# Fitting a helical minibinder to a Halorubrum enoyl reductase

This site on the enoyl-(acyl carrier protein) reductase of Halorubrum posed a mixed chemical problem. Nonpolar side chains on its strands and helices lay among charged groups and exposed backbone, so a binder had to cover greasy surface without leaving polar atoms buried and unpaired.

Target sequence: MIERGGGAIVNTSSVAGVSANGSAHYAASKHGVIGLTRRATVDYADDGIRFNAVCPGVIDTPMVQQAGEDNTEEMDRITAGIPAGRLGDPREIADTVVWLCSENASYVMGQPIIVDGGLLAQ

Starting binder: GSDDRFEKLASRIIKLAKRLGFSEEVVEEFEAVLYAVRYAKEAAPKHPDVSDDNLKHTFRILFKIFFKEFGEESEEFRELLKIFLEFVLEFLA

Predicted starting complex, target first:
Amino acid sequence: MIERGGGAIVNTSSVAGVSANGSAHYAASKHGVIGLTRRATVDYADDGIRFNAVCPGVIDTPMVQQAGEDNTEEMDRITAGIPAGRLGDPREIADTVVWLCSENASYVMGQPIIVDGGLLAQ
Amino acid sequence: GSDDRFEKLASRIIKLAKRLGFSEEVVEEFEAVLYAVRYAKEAAPKHPDVSDDNLKHTFRILFKIFFKEFGEESEEFRELLKIFLEFVLEFLA
Repeated sequence: MIERGGGAIVNTSSVAGVSANGSAHYAASKHGVIGLTRRATVDYADDGIRFNAVCPGVIDTPMVQQAGEDNTEEMDRITAGIPAGRLGDPREIADTVVWLCSENASYVMGQPIIVDGGLLAQ
Repeated sequence: GSDDRFEKLASRIIKLAKRLGFSEEVVEEFEAVLYAVRYAKEAAPKHPDVSDDNLKHTFRILFKIFFKEFGEESEEFRELLKIFLEFVLEFLA
């Protein structure tokens, strides 16, 4: 049960939820999150509750930083493949999620919101 | 400080997720979400209409969806999740 009337819910998907990236099981699960998001949007629209999914690309976290330190050439190739030329900052994911919960996103409903530095636009 | 507590909690959650057999993709996703949750307080002033309760509810749902999709809840994982959610609630308050 959603606790707050007029609320907004953000589910977590991935670029793998809207592309062939990732392993088969992971991609299937993340595509499923988009389906659930769409179903919930239709089911709860009259209650004033919005549902969206955030779909992050590669995000600069300690685990990813360590992998980059372990293989600098691979990390350079990964970042070169991102049009923005860098990994995403977790703050950029947080900003998107909070924005999706706000009245400034009042007409954004049922959407996979891709936050990937342009990775999937290619 | 609170940054040190966050990093200790995040590290414990990530280590437990790996021990429970979550794939690298899932563990990377968990870490990205944990850090996004950490920074939600910094983002919240940009959107004053978003209540602390709304953010707390959203993050509770994010965690439930993660677990439901990628693994079984263990007693140890439940305890770490409770500790982390308590930290988020305190930090966002």

The 93-residue binder met the site mainly through helix 2, helix 3 and the loop between them. All structures and all effects of sequence swaps were computed, not measured. Each mutant was compared with its parent, the best design up to that point.

## A44L and F70R

This pair was predicted to weaken binding and was dropped. Binder position 44 only grazed target Val98 as alanine or leucine, and neither residue at 70 kept a lasting target contact. The contacts did not explain the loss.

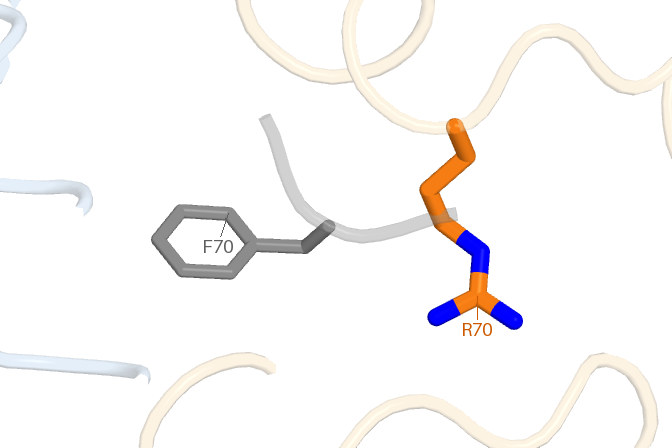
F70R, with the old binder laid onto the new pose, the old side chain gray and the new one orange; target residues, blue in close-ups, are too distant to appear here. Only one of the repeated predictions is pictured each time, with dashes for its possible hydrogen bonds; some don't hold up in repeat predictions, and the text doesn't count them.

## E29L and E31N

The mutant was far less likely to bind, by the model, and was rejected. In the parent's helix 2, Glu29 formed a salt bridge with target Lys30 and a hydrogen bond with target Tyr26, while Glu31 hydrogen-bonded to the target's Thr61 and Met63 backbone. The mutant could not be placed reliably. Leucine cannot make such bonds, and asparagine is shorter and neutral, so either swap could have removed an anchor.

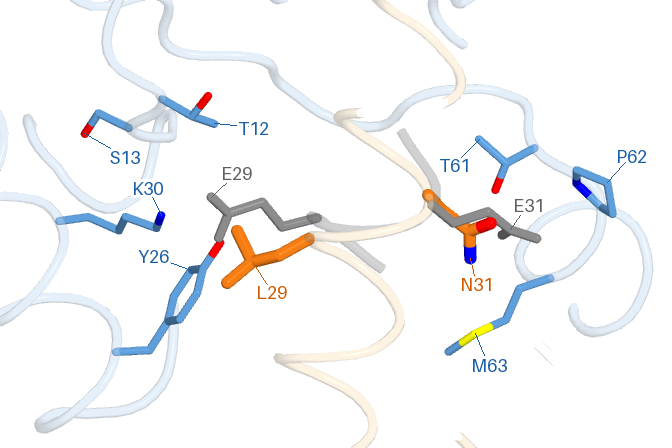
E29L and E31N laid onto the earlier design's pose, with target residues including Tyr26, Lys30, Thr61 and Met63.

## K46R

Predicted binding was essentially unchanged, so lysine stayed. Both side chains reached from the end of binder helix 2 to form a salt bridge with target Asp95, suggesting that either positive group would serve.

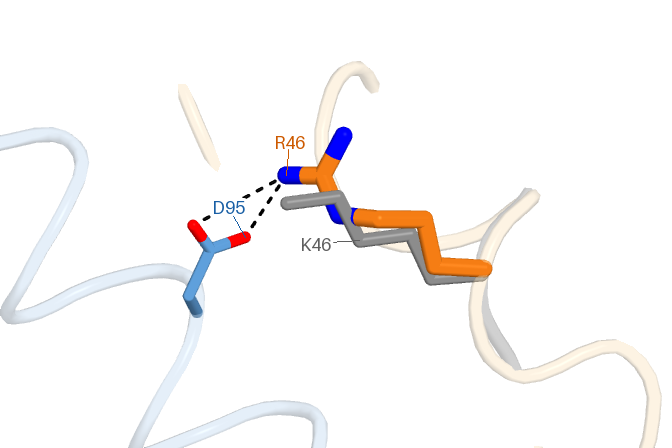
K46R beside target Asp95.

## A36T and E69Q

These swaps were predicted to improve binding, and both were carried forward. In binder helix 2, Thr36 rested against target Ile93 and Ala94 as alanine had, perhaps filling the space more fully. In helix 3, Glu69 had skimmed target Ser29 and Lys30, whereas glutamine made no persistent contact. Neither swap could be credited alone.

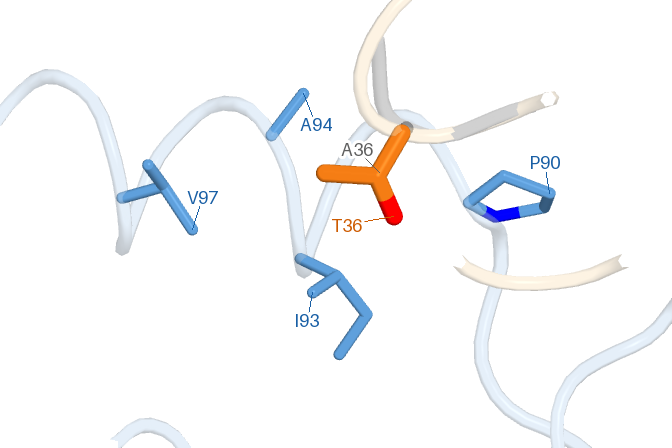
A36T among target Pro90, Ile93, Ala94 and Val97.

## E28M and L62M

The mutant outperformed its parent in silico and replaced it. Binder Met28 lay against target Met63 and Val64 as glutamate had, but without bringing a charge to that nonpolar patch. Binder position 62 moved from target Asn11 and Thr12 to Val10 and Val97, plausible partners for a flexible, greasy side chain. Either swap may have helped. Elsewhere, binder Gln69 gained a hydrogen bond to the target's Ser29 backbone and binder Phe70 reached target Tyr26, while binder Val33 and Leu55 lost contacts.

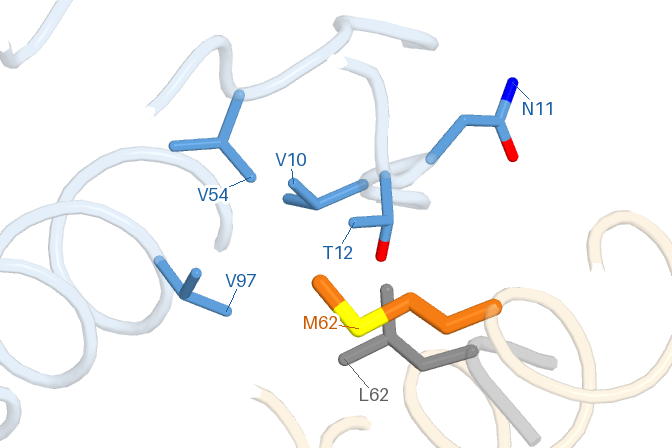
L62M with target Val10, Asn11, Thr12, Val54 and Val97.

## K46R and H47E

The predicted effect was negative, and the parent stood. Binder Arg46 kept the salt bridge to target Asp95. In the binder loop, Glu47 retained histidine's contacts with target Val98, Trp99 and Ser102 and added hydrogen bonds to target Ser102 and Asn104. Since K46R alone had been neutral earlier, H47E was the likelier cause. Placing a carboxylate against nonpolar residues in an acidic region may have cost more than those bonds returned.

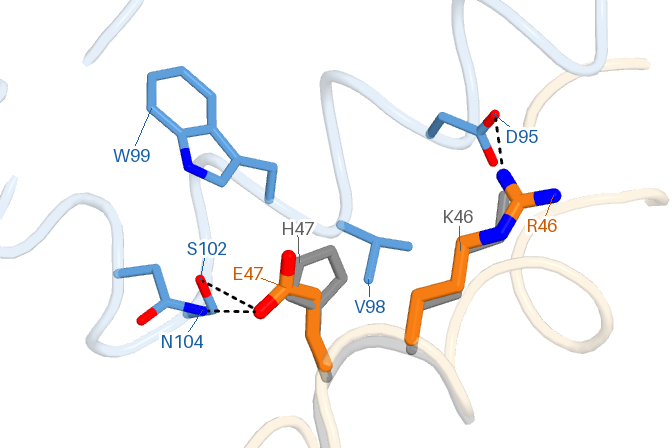
H47E and K46R with target Asp95, Val98, Trp99, Ser102 and Asn104.

## A32V and F70Y

This mutant performed about as well as the parent in silico and was not kept. Binder Val32 reached target Ile59, where alanine had only brushed target Thr61. Binder Phe70, by now nestled against target His25, Tyr26, Ser29 and Lys30, lost most of that contact on becoming tyrosine. Gains and losses may have cancelled.

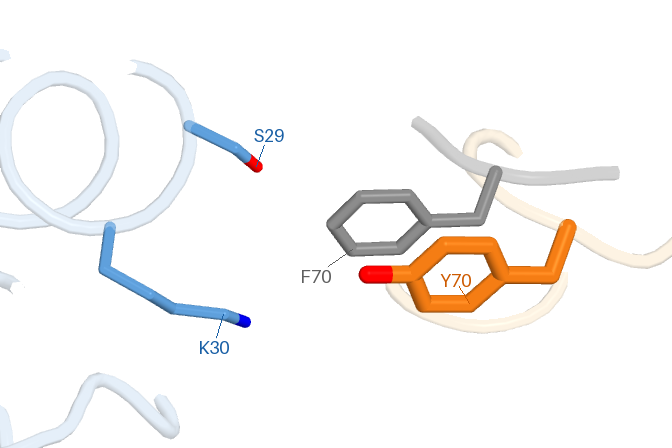
F70Y near target Ser29 and Lys30, with the old binder laid onto the new pose.

## F66L

This single swap was predicted to strengthen binding and entered the parent. In binder helix 3, phenylalanine had hardly reached target Lys30, whereas leucine settled against target Thr12. Binder Met62 also gained contact with that threonine, and binder Glu29 went from touching it to hydrogen-bonding with it. The smaller side chain probably let the helices fit the target strand more closely.

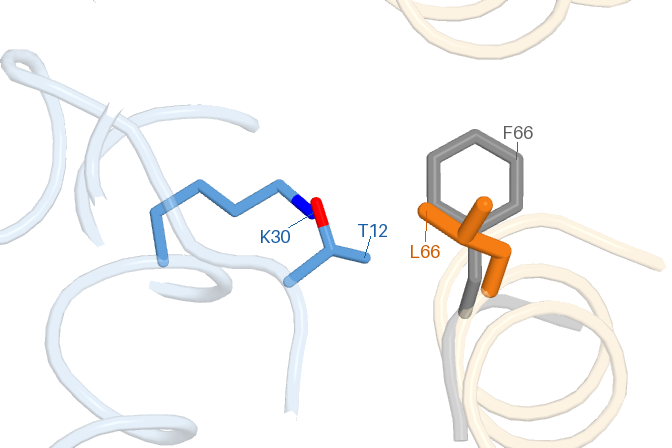
F66L with target Thr12 and Lys30.

## E24Q and H57D

The pair made no appreciable difference to predicted binding and was set aside. Binder position 24 lost a marginal contact with target Met63, and position 57 only grazed target Ile9 as either residue. Both seemed peripheral in this pose.

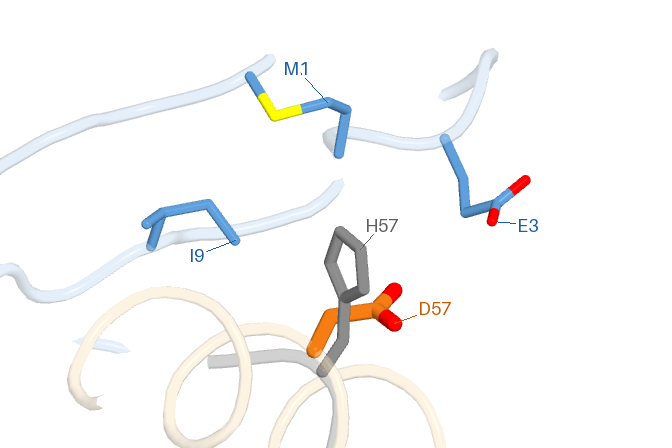
H57D near target Met1, Glu3 and Ile9.

## E25S

The swap was predicted to impair binding, so glutamate stayed. Early in binder helix 2, Glu25 had hydrogen-bonded to the backbone and side chain of target Ser23 and leaned on target Tyr26. Serine kept only a faint touch on that tyrosine. Although polar, it was apparently too short to reach the target loop.

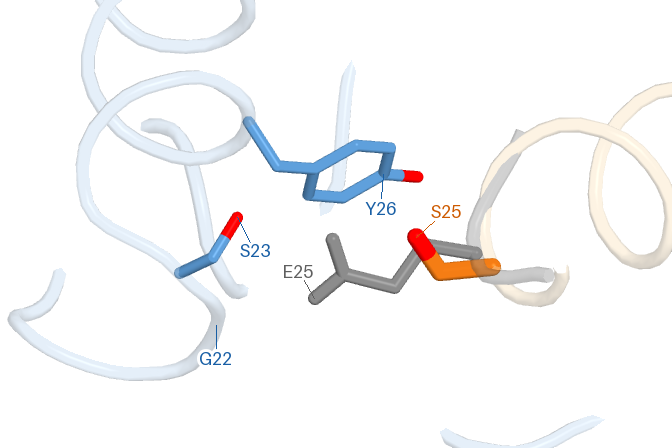
E25S with target Gly22, Ser23 and Tyr26.

## Y39Q

This mutant underperformed in silico and was discarded. In binder helix 2, glutamine still met target Pro90 and Arg91, and even added a hydrogen bond to the arginine. A broad aromatic ring probably covered these side chains better than a flexible amide could.

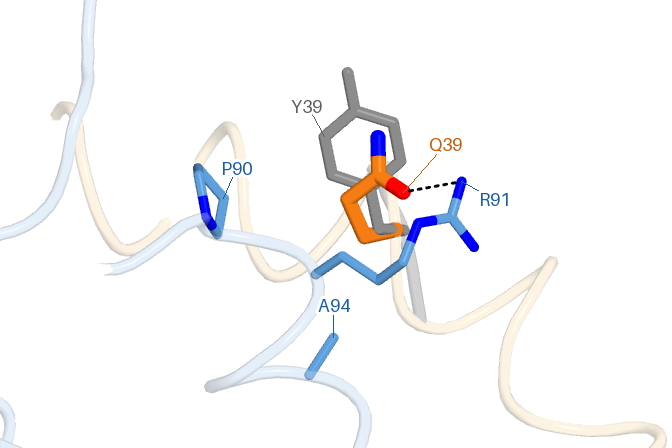
Y39Q with target Pro90, Arg91 and Ala94.

## V27L and H57D

By the model, the mutant was about as likely to bind as the parent, which was retained. Binder Leu27 touched target Met63 as valine had, while binder Lys18 lost its contact there. Binder Asp57 lay against target Met1 in place of histidine's slight contact with target Ile9, with no evident net benefit.

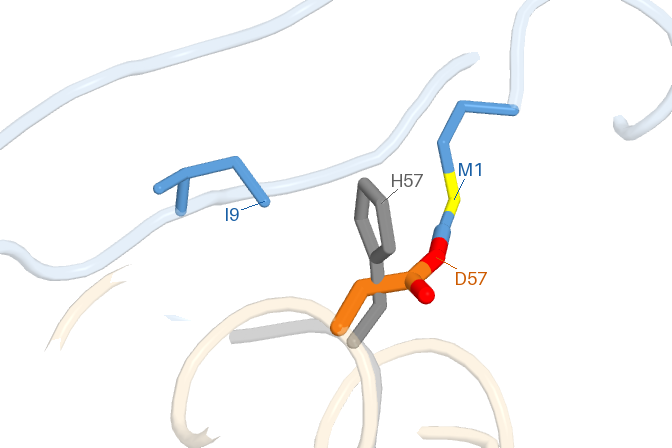
H57D with target Met1 and Ile9.

## E25S and D49E

Together these were predicted to weaken binding, and neither was kept. Binder Ser25 again gave up the hydrogen bonds to target Ser23. In the binder loop, Glu49 preserved aspartate's contacts with target Ser102 and Glu103, including a hydrogen bond to the latter's backbone. E25S alone could account for a decline, leaving the role of D49E unclear.

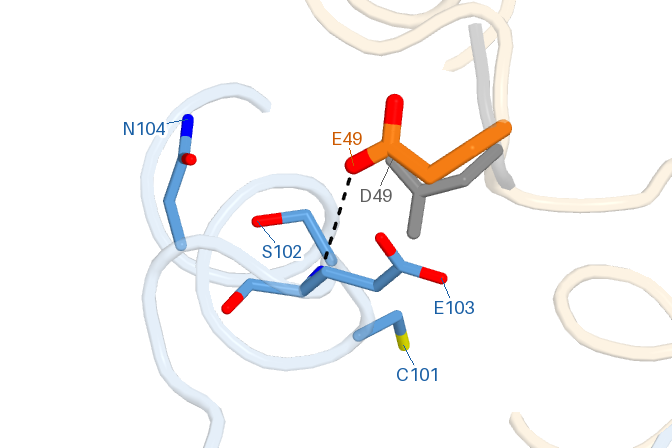
D49E with target Cys101, Ser102, Glu103 and Asn104.

## Y35R and H57D

The predicted effect was positive, and this mutant became the parent. Binder Arg35 kept tyrosine's contacts with target Pro62 and Pro90 and extended to target Thr61, its long side chain presumably standing in for the ring. Binder Asp57 now hydrogen-bonded to the backbone of target Met1 and Ile2, a role that suits a carboxylate, whereas histidine had merely skirted target Ile9. H57D had brought no gain in other pairings, but had not made these bonds there, so Y35R or the combination could have been responsible.

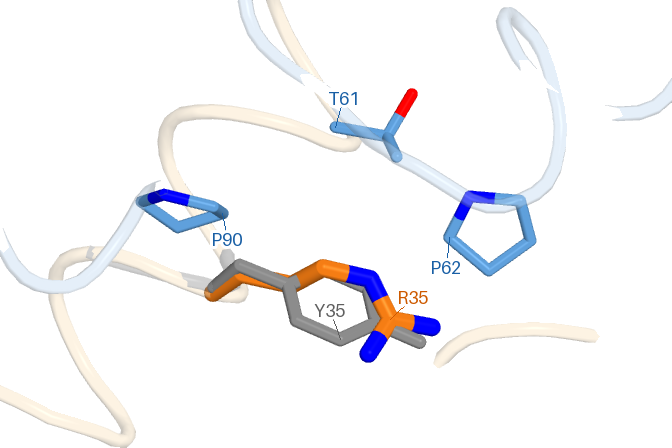
Y35R with target Thr61, Pro62 and Pro90.

## D49E and K68R

The mutant underperformed by a wide margin in silico and was dropped. Binder Glu49 held the same target Ser102 and Glu103 as aspartate, and position 68 in helix 3 had no stable target partner before or after. The contacts offered no explanation for so large a loss.

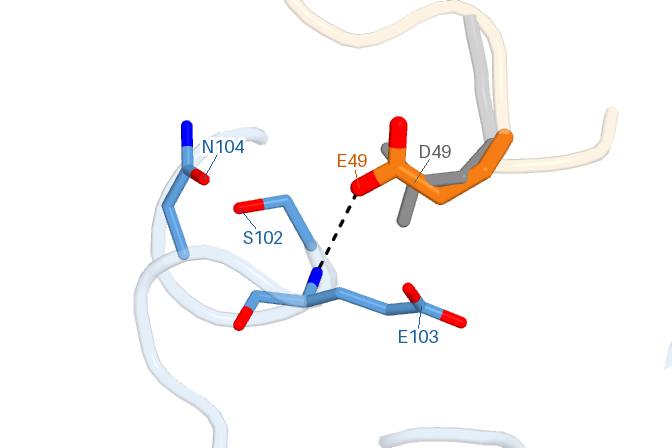
D49E beside target Ser102, Glu103 and Asn104.

## Y39A

Alanine made the design less likely to bind, by the model, and tyrosine remained. Binder position 39 still touched target Arg91 but lost target Pro90. Together with Y39Q, this suggested that the ring's broad surface mattered.

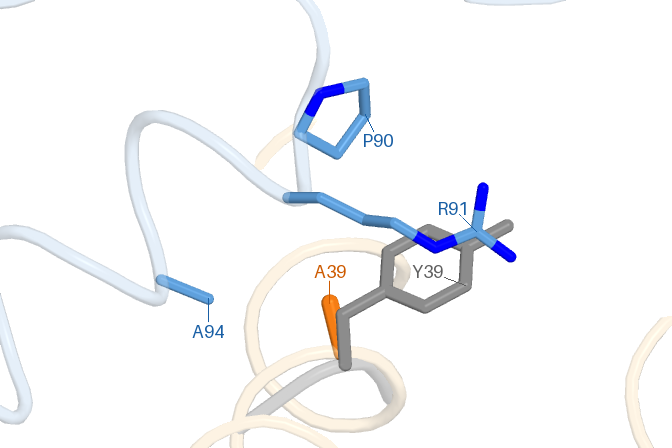
Y39A with target Pro90, Arg91 and Ala94.

## I61N and F91A

These swaps were predicted to impair binding and were rejected. In binder helix 3, Asn61 stayed against target Ile9 and added a hydrogen bond to target Asn11, but was probably a poorer partner for that greasy isoleucine. Position 91 in binder helix 4 did not engage the target in either form, though losing its ring might have loosened the binder's own fold. The effects could not be separated.

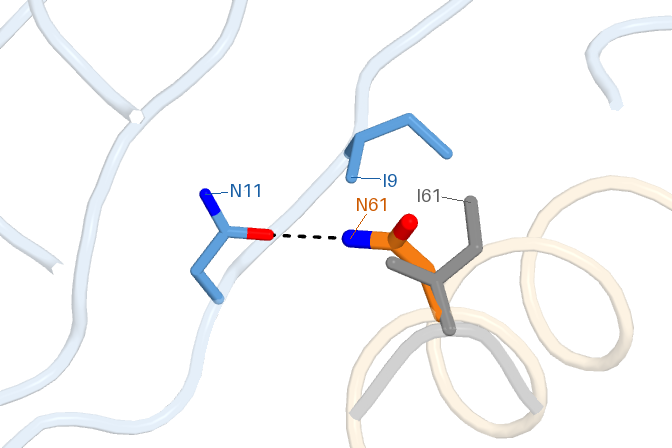
I61N with target Ile9 and Asn11.

## A44R and D49E

The predicted effect was strongly negative, so the parent stayed. Binder Arg44, like alanine, scarcely reached target Val98. Binder Glu49 kept aspartate's contacts and remained near the like charge of target Glu103, so the contacts left the drop unexplained. Every mutant carrying D49E had lost ground, hinting that the longer acid fitted this loop poorly, but it was never tested alone.

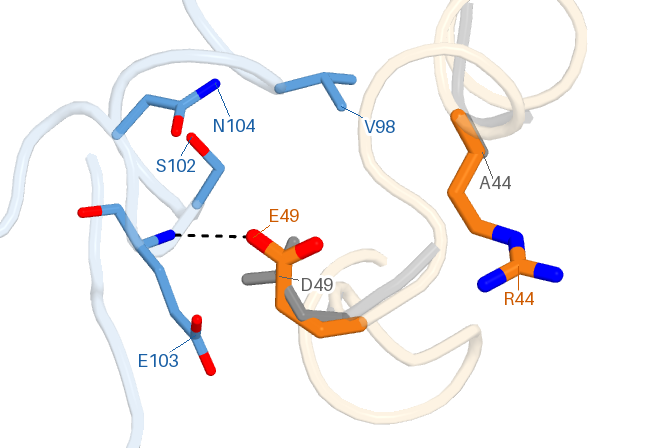
D49E and A44R with target Val98, Ser102, Glu103 and Asn104.

## N54T and Q69E

This pair was predicted to weaken binding sharply and was not adopted. In binder helix 3, Asn54 had hydrogen-bonded to the target's Ala8 backbone, whereas threonine rested against target Cys101. Binder Glu69 still bonded to target Ser29, but no longer to its backbone as glutamine had. Losing either backbone bond could have loosened the helix's hold.

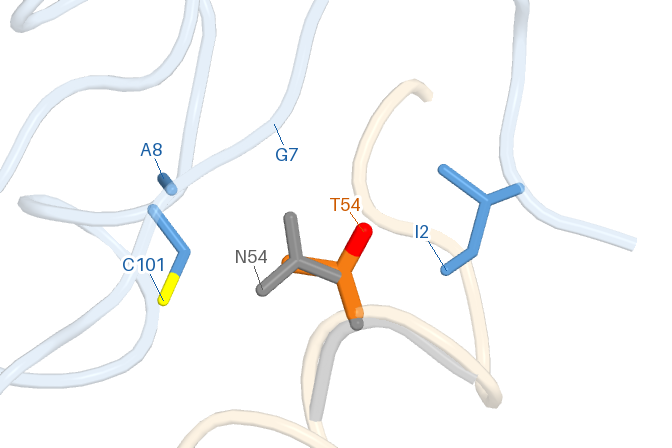
N54T with target Ile2, Gly7, Ala8 and Cys101.

## E28M, Y35R, A36T, H57D, L62M, F66L and E69Q combined

The best design was the Y35R and H57D mutant, which carried all seven retained swaps. It far outperformed the starting binder in silico, and its interface was predicted with confidence.

Final binder: GSDDRFEKLASRIIKLAKRLGFSEEVVMEFEAVLRTVRYAKEAAPKHPDVSDDNLKDTFRIMFKILFKQFGEESEEFRELLKIFLEFVLEFLA

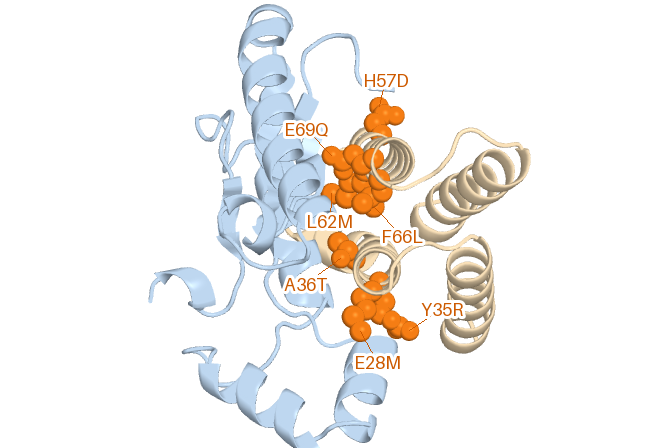
The final complex, with the target pale blue, the binder pale orange and side chains that differ from the start as orange spheres.

On binder helix 2, the predictions favored long polar anchors: Glu25 for target Ser23 and, tested only together, Glu29 for target Thr12, Tyr26 and Lys30 and Glu31 for target Thr61 and Met63. They preferred an aromatic ring at binder position 39, over target Pro90 and Arg91, and accepted lysine or arginine at 46, opposite target Asp95. Binder Met28, Arg35 and Thr36 each arrived in a favorable pair.

On binder helix 3, they favored aliphatic side chains along the target strand from Ile9 to Thr12, most clearly binder Leu66 and more tentatively Ile61 and Met62. Flanking these were polar residues able to bond to target backbone, namely binder Asn54, Asp57 and Gln69, although none was tested alone.

The predictions argued against shortening the helix 2 anchors, removing the ring at binder position 39 and, less certainly, placing glutamate at 47 or 49. An added hydrogen bond did not rescue mutants that put a more polar side chain against nonpolar target surface.